The target was a BPL/LPL catalytic domain-containing protein from a Verrucomicrobiota bacterium.

Target sequence: MAADELLLKHSAAFGQAMLRFYLWDQPSASFGYFQRYTEVVSLTGLRPLIRRPTGGGLVLHDEAEWTYSLTFPPTHPWWQLKAEESYRCVHEWVRHAFEGCGVAVELCPETRAAGPGQCFVGAEKCDLLFNGQKIAGAAQRRNRNGLLIQGSVQAKATGVERGAWETAMLAEREWSEWQPGGSFIAEADALAKRLV

Starting minibinder sequence: MRLTIGIKFKKEGDKYRIDYWYKIGDEELKVFSFKGLGPLDAQLVVYDVLDVIYDFLQENPDVDDDVFDELKEIYNELKRINNILEDARR

Predicted starting complex, target first:
């Protein structure tokens, strides 16, 4: 999460979109910056609990969950979109990646509540559904420096392999690998220690 | 630790005025006033205010419930203002 905060902070200077696929060292959880810690601490035993720089709700990060993040500079067309429009755009991208893997998923047409005892089963408009069940959601933060989108994908039911999906996310796009410098890594480590 | 923060938002003709202020703990009160803003420039000020709240919560993950509740009310007002400004950009 700390790296995403720094990528947002420096996004204007980078001048291009950045995509990260996360690998979690251990099962963990993250929660939105405006969720109350005392409420979240009782909902899961997973540790660490990490406050995200984006909004939204509690997300459990286990081996079945795929986490990604995108940052866009203010010069990117997505920065100027309304929040609902950029949300739709990112989930159209994720949906297209699943199509590239041979799996049809759909945008949720409207917000719906979770059933009793199923607090992570509900869906927001433009979340992704597979066989009627939510498999992807995202949270956003926009400021002077850019737009950050943090996404979560629960694709076990689809049978799609993570590597195939990651390859499909990059298909038909120009991209290059970026390696963080030593000062960026040091700043990210300092931020991560404060969040834990 | 406490954050006291407020915002005043007003449409003046075709432009916007935003005043905001905040105080962190015993630090000096900071006050900012902007007038003659177009919708995009006004949104940027709203983002600045949201960043103050975000930075405070990052530095203070275990704030008292009354502090958190006050900030949530300001956050909801900022969301409302942002929606107005997004609509005005069309």
């Amino acid at each position: 999460m700390a790296a995403d905060e720094l990528l947002l902070k420096h996004s204007a200077a980078f001048g291009q979109a950045m995509l990260r696929f996360y690998l979690w060292d251990q099962p963990s959880a993250s929660f939105g910056y405006f969720q109350r810690y005392t409420e979240v601490v009782s909902l899961t035993g997973l540790r660490p609990l990490i406050r995200r720089p984006t909004g939204g709700g509690l997300v459990l990060h286990d081996e079945a969950e795929w986490t990604y993040s995108l940052t866009f500079p203010p010069t990117h067309p997505w920065w100027q979109l309304k929040a609902e429009e950029s949300y739709r755009c990112v989930h159209e991208w994720v949906r297209h990646a699943f199509e590239g893997c041979g799996v049809a998923v759909e945008l949720c047409p409207e917000t719906r509540a979770a059933g009793p005892g199923q607090c992570f089963v509900g869906a927001e408009k433009c979340d992704l559904l597979f066989n009627g069940q939510k498999i992807a959601g995202a949270a956003q933060r926009r400021n002077r420096n850019g737009l950050l989108i943090q996404g979560s994908v629960q694709a076990k039911a689809t049978g799609v392999e993570r590597g195939a999906w990651e390859t499909a996310m990059l298909a038909e796009r120009e991209w290059s690998e970026w390696q963080p410098g030593g000062s960026f890594i040091a700043e990210a480590d300092a931020l991560a220690k404060r969040l834990v | 630790m406490r954050l006291t923060i407020g915002i005043k938002f007003k449409k003046e003709g075709d432009k916007y005025r935003i005043d905001y202020w905040y105080k962190i703990g015993d630090e000096e009160l900071k006050v900012f006033s902007f007038k003659g803003l177009g919708p995009l420039d006004a949104q940027l000020v709203v983002y600045d205010v949201l960043d103050v709240i975000y930075d405070f919560l990052q530095e203070n993950p275990d704030v008292d419930d009354d502090v958190f509740d006050e900030l949530k009310e300001i956050y909801n007002e900022l969301k409302r203002i942002n929606n107005i400004l997004e609509d005005a950009r069309r």

All structures and binding effects described here were predicted by computation, and none were measured.

The first candidate carried p.Leu44Phe and was expected to bind about as well as the starting design, which remained the template. Leu44, in the binder's first helix, lay against target Trp79 and Arg144, and phenylalanine reached the same residues. Binder Tyr47 picked up Trp79, but other contacts fell away, including the salt bridge from binder Glu59 to target Arg194. The larger hydrophobic side chain apparently fitted without adding anything overall.

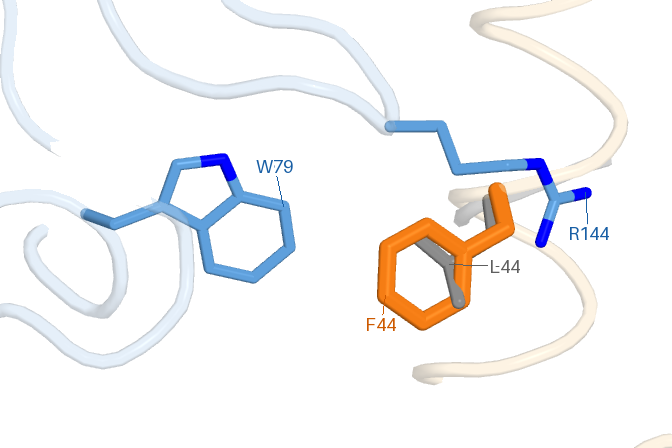
The p.Leu44Phe site with target Trp79 and Arg144, showing the old side chain in gray, the new one in orange and target residues in blue. The close-ups each come from a single predicted structure, whose polar contacts are dashed; the text follows the consensus of the predictions, so the two can differ.

Combining p.Phe68Leu and p.Leu71Tyr in the second helix left predicted binding about the same, and neither was kept. Binder Phe68 had covered target Phe34, Gln35 and Arg36, whereas leucine reached only Phe34. Leu71 had also rested on Phe34, which tyrosine merely grazed. Elsewhere, binder Tyr54 lost its hydrogen bond to target Glu5, while binder Asp55 gained a salt bridge to target Arg141. Gains and losses may have cancelled.

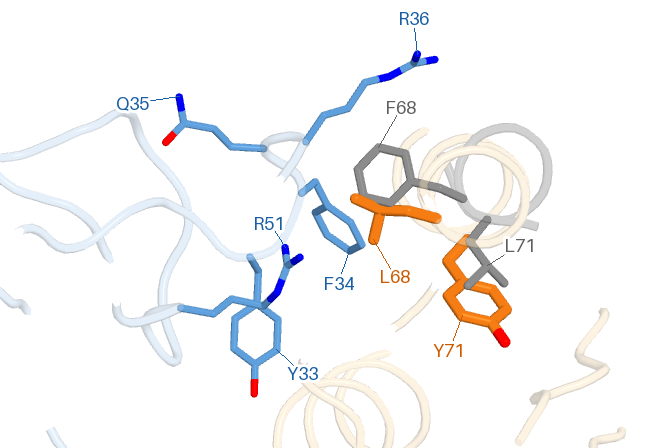
The p.Phe68Leu and p.Leu71Tyr sites with target Tyr33, Phe34, Gln35, Arg36 and Arg51.

With p.Lys72Arg, the candidate was expected to be a comparable binder, so the template stood. Binder Lys72, in the second helix, leaned on target Phe34. Arginine kept that contact and added a hydrogen bond to the Phe34 backbone and a salt bridge to target Glu39. It also brought its positive charge close to target Arg36, a repulsion that may have offset the new bonds.

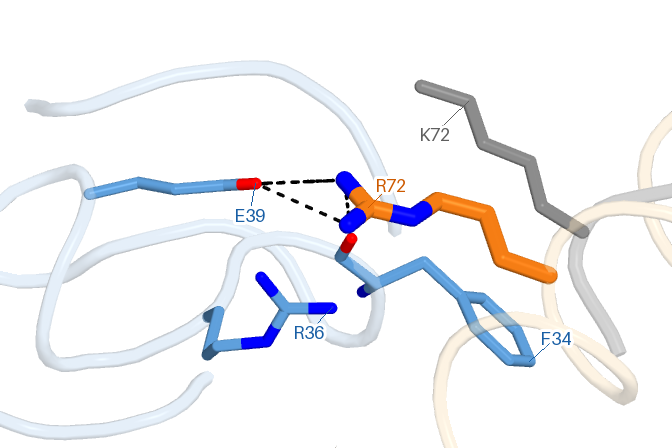
The p.Lys72Arg site with target Phe34, Arg36 and Glu39.

The pair p.Leu40Gln and p.Asp48Asn gave what was expected to be a weaker binder, and it was discarded. Both positions lay in the first helix. Leu40 had rested against target Trp79, but the polar glutamine found no lasting partner. Asp48 had formed a salt bridge with target Arg144, which the uncharged asparagine hardly reached. Losing either the hydrophobic contact or the charge pair could explain the decline, and the candidate did not separate them.

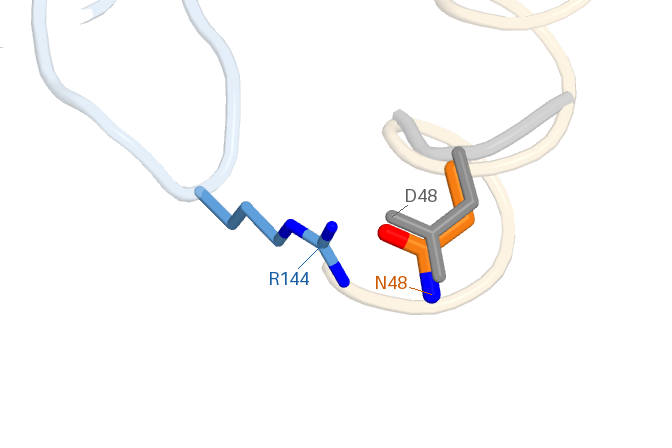
The p.Asp48Asn site with target Arg144.

Next came p.Leu50Tyr, which made no real difference to predicted binding and was not retained. Leu50, in the binder's first helix, only brushed target Tyr33, and tyrosine did no more. A bigger side chain at this marginal position created no new interface.

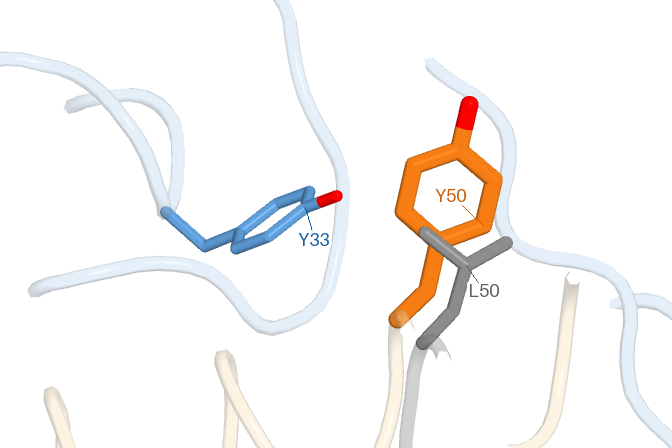
The p.Leu50Tyr site with target Tyr33.

A candidate with p.Tyr75Thr was expected to bind much like the template, which stayed in place. Binder Tyr75, in the second helix, contacted both Tyr33 and Phe34 of the target. The smaller threonine kept only Phe34, while binder Tyr47 gained contact with target Trp79. The aromatic ring at position 75 therefore seemed dispensable in this setting.

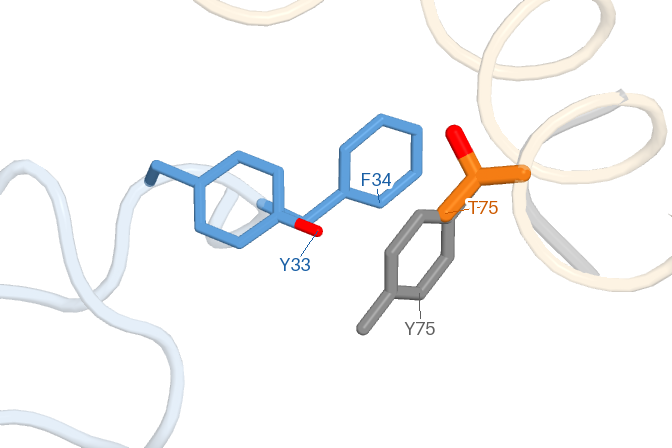
The p.Tyr75Thr site with target Tyr33 and Phe34.

Introducing p.Tyr54Trp produced a binder of similar expected strength, and the mutation was dropped. Tyr54, in the first helix, hydrogen-bonded to target Glu5 and lay against Glu5, Tyr33, Pro53 and Arg141. Tryptophan gave up the hydrogen bond but spread further, onto target Arg51 and Arg52. Covering more of the target did not by itself improve the prediction.

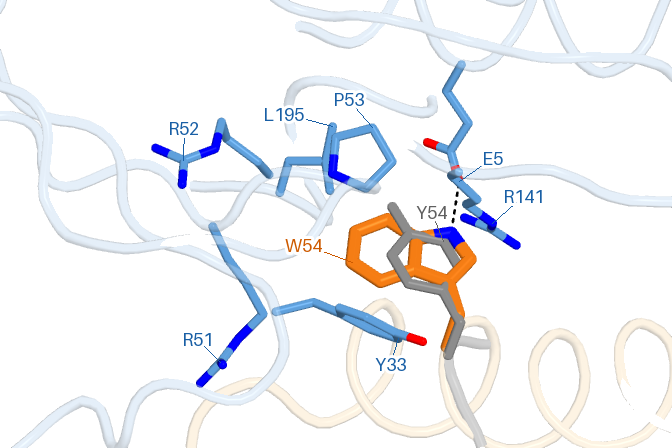
The p.Tyr54Trp site with target Glu5, Tyr33, Arg51, Arg52, Pro53, Arg141 and Leu195.

When p.Tyr54His was paired with p.Asp87Val, the expected strength was essentially unchanged, as was the template. Histidine left target Glu5 and hydrogen-bonded to target Arg141 instead, while staying against Tyr33 and Pro53. Near the end of the second helix, valine removed the salt bridge from binder Asp87 to target Lys82, and binder Arg90 also lost touch with that lysine. Either the effects balanced or none of them mattered much.

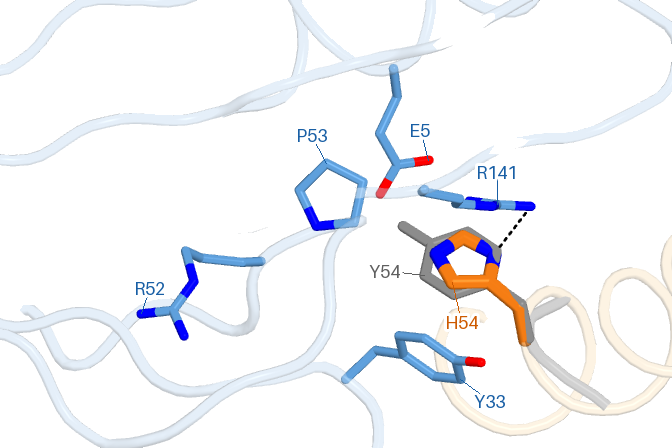
The p.Tyr54His site with target Glu5, Tyr33, Arg52, Pro53 and Arg141.

The candidate bearing p.Tyr54Ile was expected to be a stronger binder and became the template. Isoleucine gave up target Glu5 and Pro53, keeping only Tyr33 and Arg141. Its neighbours in the first helix did more: binder Asp55 formed a salt bridge with target Arg141, and binder Leu57 settled against target Arg51 with a backbone hydrogen bond. Binder Asp48 lost some close contact with target Arg144. Tyrosine, tryptophan and histidine all have rigid, flat rings, so a compact aliphatic side chain may have let this stretch of helix sit better against the target.

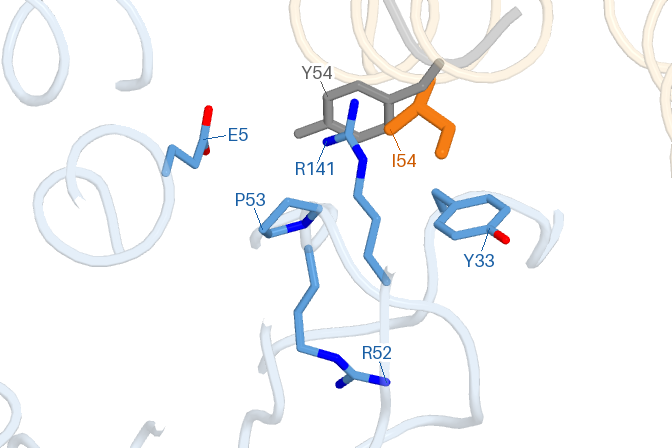
The p.Tyr54Ile site with target Glu5, Tyr33, Arg52, Pro53 and Arg141.

Adding p.Gln58Leu and p.Glu86Asp yielded a candidate expected to be a stronger binder than the Ile54 template, and both mutations were carried forward. In that template, binder Gln58, late in the first helix, hydrogen-bonded to target Glu5 and the Arg51 backbone and touched Arg52 and Pro53. Leucine exchanged the polar bonds for nonpolar contact with Arg51 and Pro53, plausibly a good match for a proline ring and an arginine's hydrocarbon stem. In the second helix, Asp86 lay against target Lys82, which Glu86 had scarcely reached. Binder Tyr75 gained a hydrogen bond to target Tyr33, while binder Leu57 lost its hold on Arg51. The gain could not be assigned to either mutation alone.

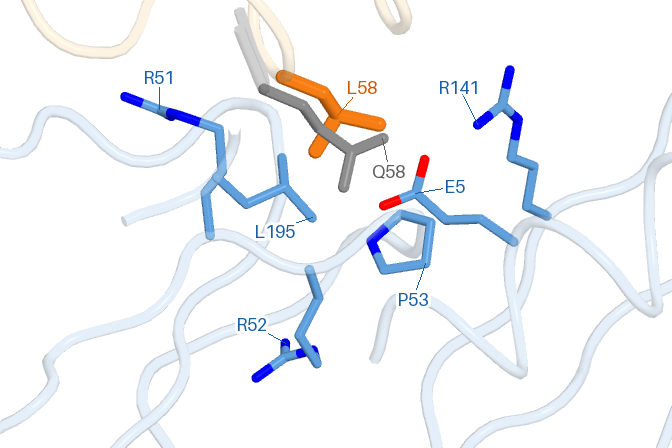
The p.Gln58Leu site with target Glu5, Arg51, Arg52, Pro53, Arg141 and Leu195.

Together, p.Ile54Trp and p.Leu58Glu were expected to make a much weaker binder, and the template kept Ile54 and Leu58. Tryptophan again spread widely, this time with a hydrogen bond to target Glu5. Glutamate abandoned target Arg51 and Pro53, touched target Leu195 and placed its negative charge near Glu5. The salt bridge from binder Asp55 to target Arg141 and the hydrogen bond from binder Tyr75 to target Tyr33 both disappeared. Because tryptophan had earlier only matched tyrosine, it probably surrendered the advantage of isoleucine, and charge repulsion may have deepened the loss. Their separate shares remained unknown.

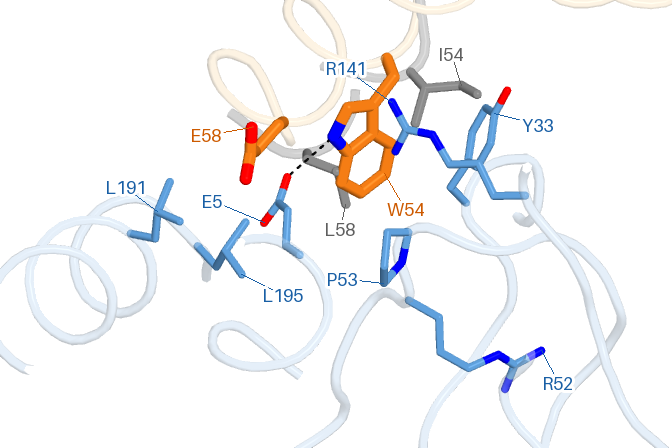
The p.Ile54Trp and p.Leu58Glu sites with target Glu5, Tyr33, Arg52, Pro53, Arg141, Leu191 and Leu195.

The mutation p.Lys72Ile gave what was expected to be a stronger binder, and this candidate took over as the template. Like lysine, isoleucine rested on target Phe34. Further away, binder Leu57 regained its contact and backbone hydrogen bond with target Arg51, and binder Leu58 reached target Arg52, although binder Ile53 lost touch with Phe34. Lysine and arginine, which had fared alike, both carry a positive charge near target Arg36. An uncharged, hydrophobic side chain probably suited the Phe34 ring while avoiding that repulsion.

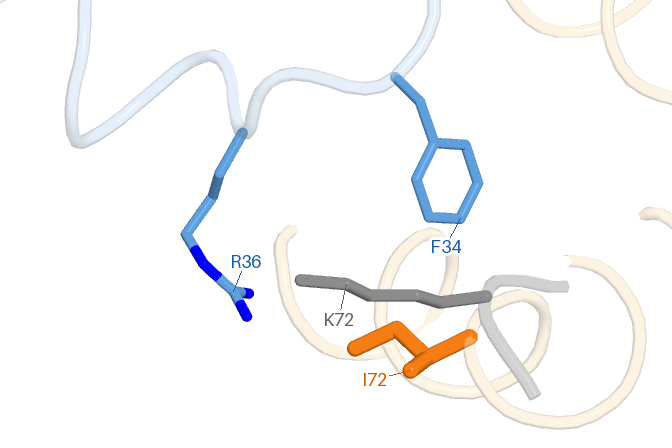
The p.Lys72Ile site with target Phe34 and Arg36.

Predicted binding held steady with p.Leu58Ile, and leucine stayed in the template. Binder Leu58 contacted target Arg51, Arg52 and Pro53, and isoleucine traded Arg51 for Glu5 while keeping the others. The position seemed to accept either shape of aliphatic side chain.

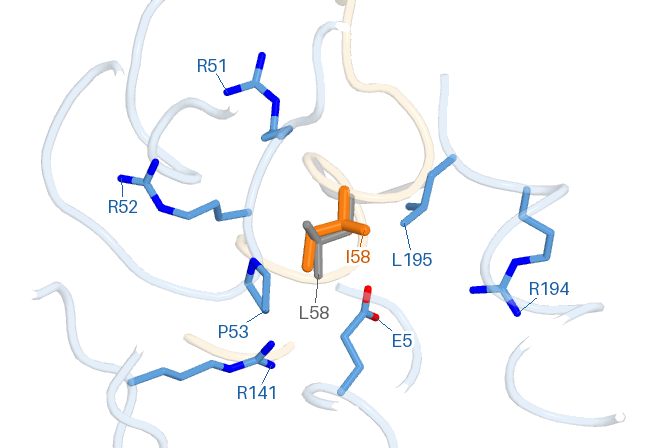
The p.Leu58Ile site with target Glu5, Arg51, Arg52, Pro53, Arg141, Arg194 and Leu195.

The charge reversal p.Arg90Glu was expected to give an equivalent binder and was not adopted. Arg90, the binder's C-terminal residue, lay against target Lys82, and glutamate added a salt bridge to that contact. Meanwhile, binder Arg89 lost its hydrogen bond to target Gln80, and binder Leu58 gained a backbone hydrogen bond to target Arg194. A charge pair at a chain end, probably mobile and exposed to water, may be worth little.

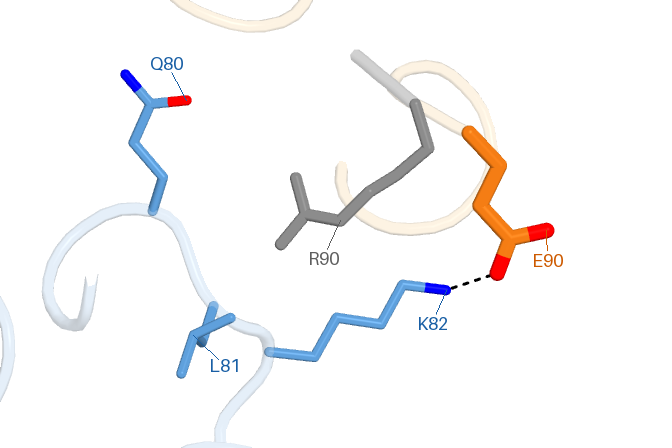
The p.Arg90Glu site with target Gln80, Leu81 and Lys82.

For p.Arg89Asn, the expectation was a binder on a par with the template, which was retained. Arg89, at the end of the second helix, hydrogen-bonded to target Gln80. The shorter asparagine made no persistent contact, and binder Arg90 came away from target Lys82. That these losses were tolerated suggested that the binder's tail contributed little.

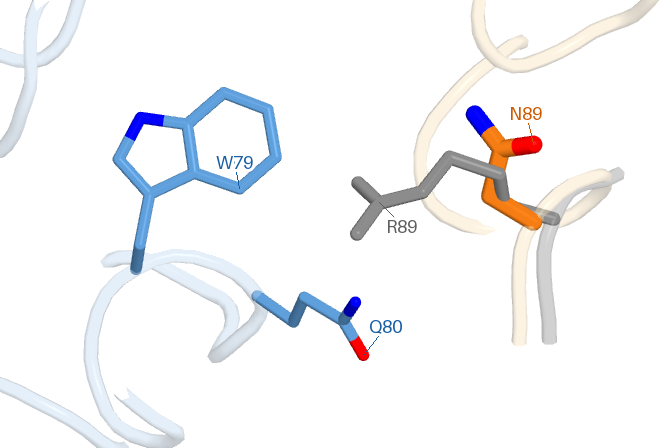
The p.Arg89Asn site with target Trp79 and Gln80.

The p.Asp69Gly candidate was expected to be neither a stronger nor a weaker binder, and it was set aside. Glycine removed the salt bridge between Asp69, in the second helix, and target Arg36. Nearby, binder Asp65 lost side-chain packing with that arginine but gained a backbone hydrogen bond to it, which may have compensated.

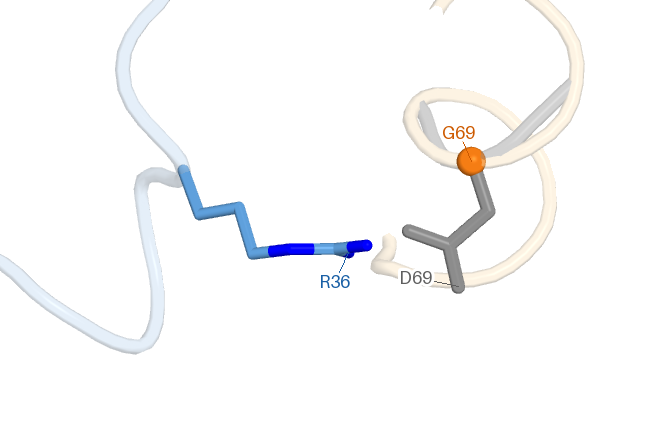
The p.Asp69Gly site with target Arg36.

The best design overall carried p.Tyr54Ile, p.Gln58Leu, p.Lys72Ile and p.Glu86Asp. It was expected to be a much stronger binder than the starting design, and its interface was predicted with confidence.

Final sequence: MRLTIGIKFKKEGDKYRIDYWYKIGDEELKVFSFKGLGPLDAQLVVYDVLDVIIDFLLENPDVDDDVFDELIEIYNELKRINNILDDARR

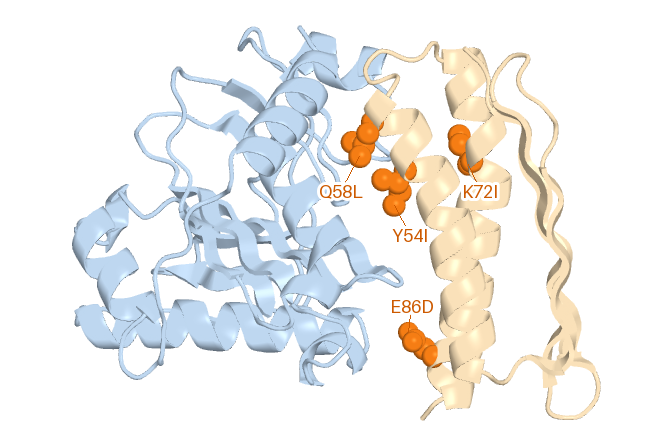
The whole final complex, with the target in pale blue, the binder in pale orange and the side chains that differ from the start as orange spheres.

Against this target, the predictions favored aliphatic side chains at binder position 54, facing target Tyr33 and Arg141, and at position 72, facing target Phe34. Isoleucine served at both. Leucine or isoleucine suited binder position 58, beside target Pro53, although leucine's benefit was seen only together with Asp86. Binder Leu57, Phe68, Leu71 and Tyr75 completed the cover over target Phe34, while binder Leu40, Leu44 and Tyr47 lay against target Trp79. Around these hydrophobic patches, acidic binder residues met the target's positive charges: Asp48 with Arg144, Asp51 and Asp55 with Arg141, Glu59 with Arg194, Asp65 and Asp69 with Arg36, and Asp87 with Lys82.

The predictions argued against losing binder Leu40 and Asp48 together, and most strongly against combining a bulky ring at position 54 with a negative charge at position 58, near target Glu5. They also preferred to avoid a positive charge at position 72. Binder positions 50, 69, 89 and 90 tolerated the changes tried, and extra bulk or an additional salt bridge was not enough on its own to strengthen predicted binding.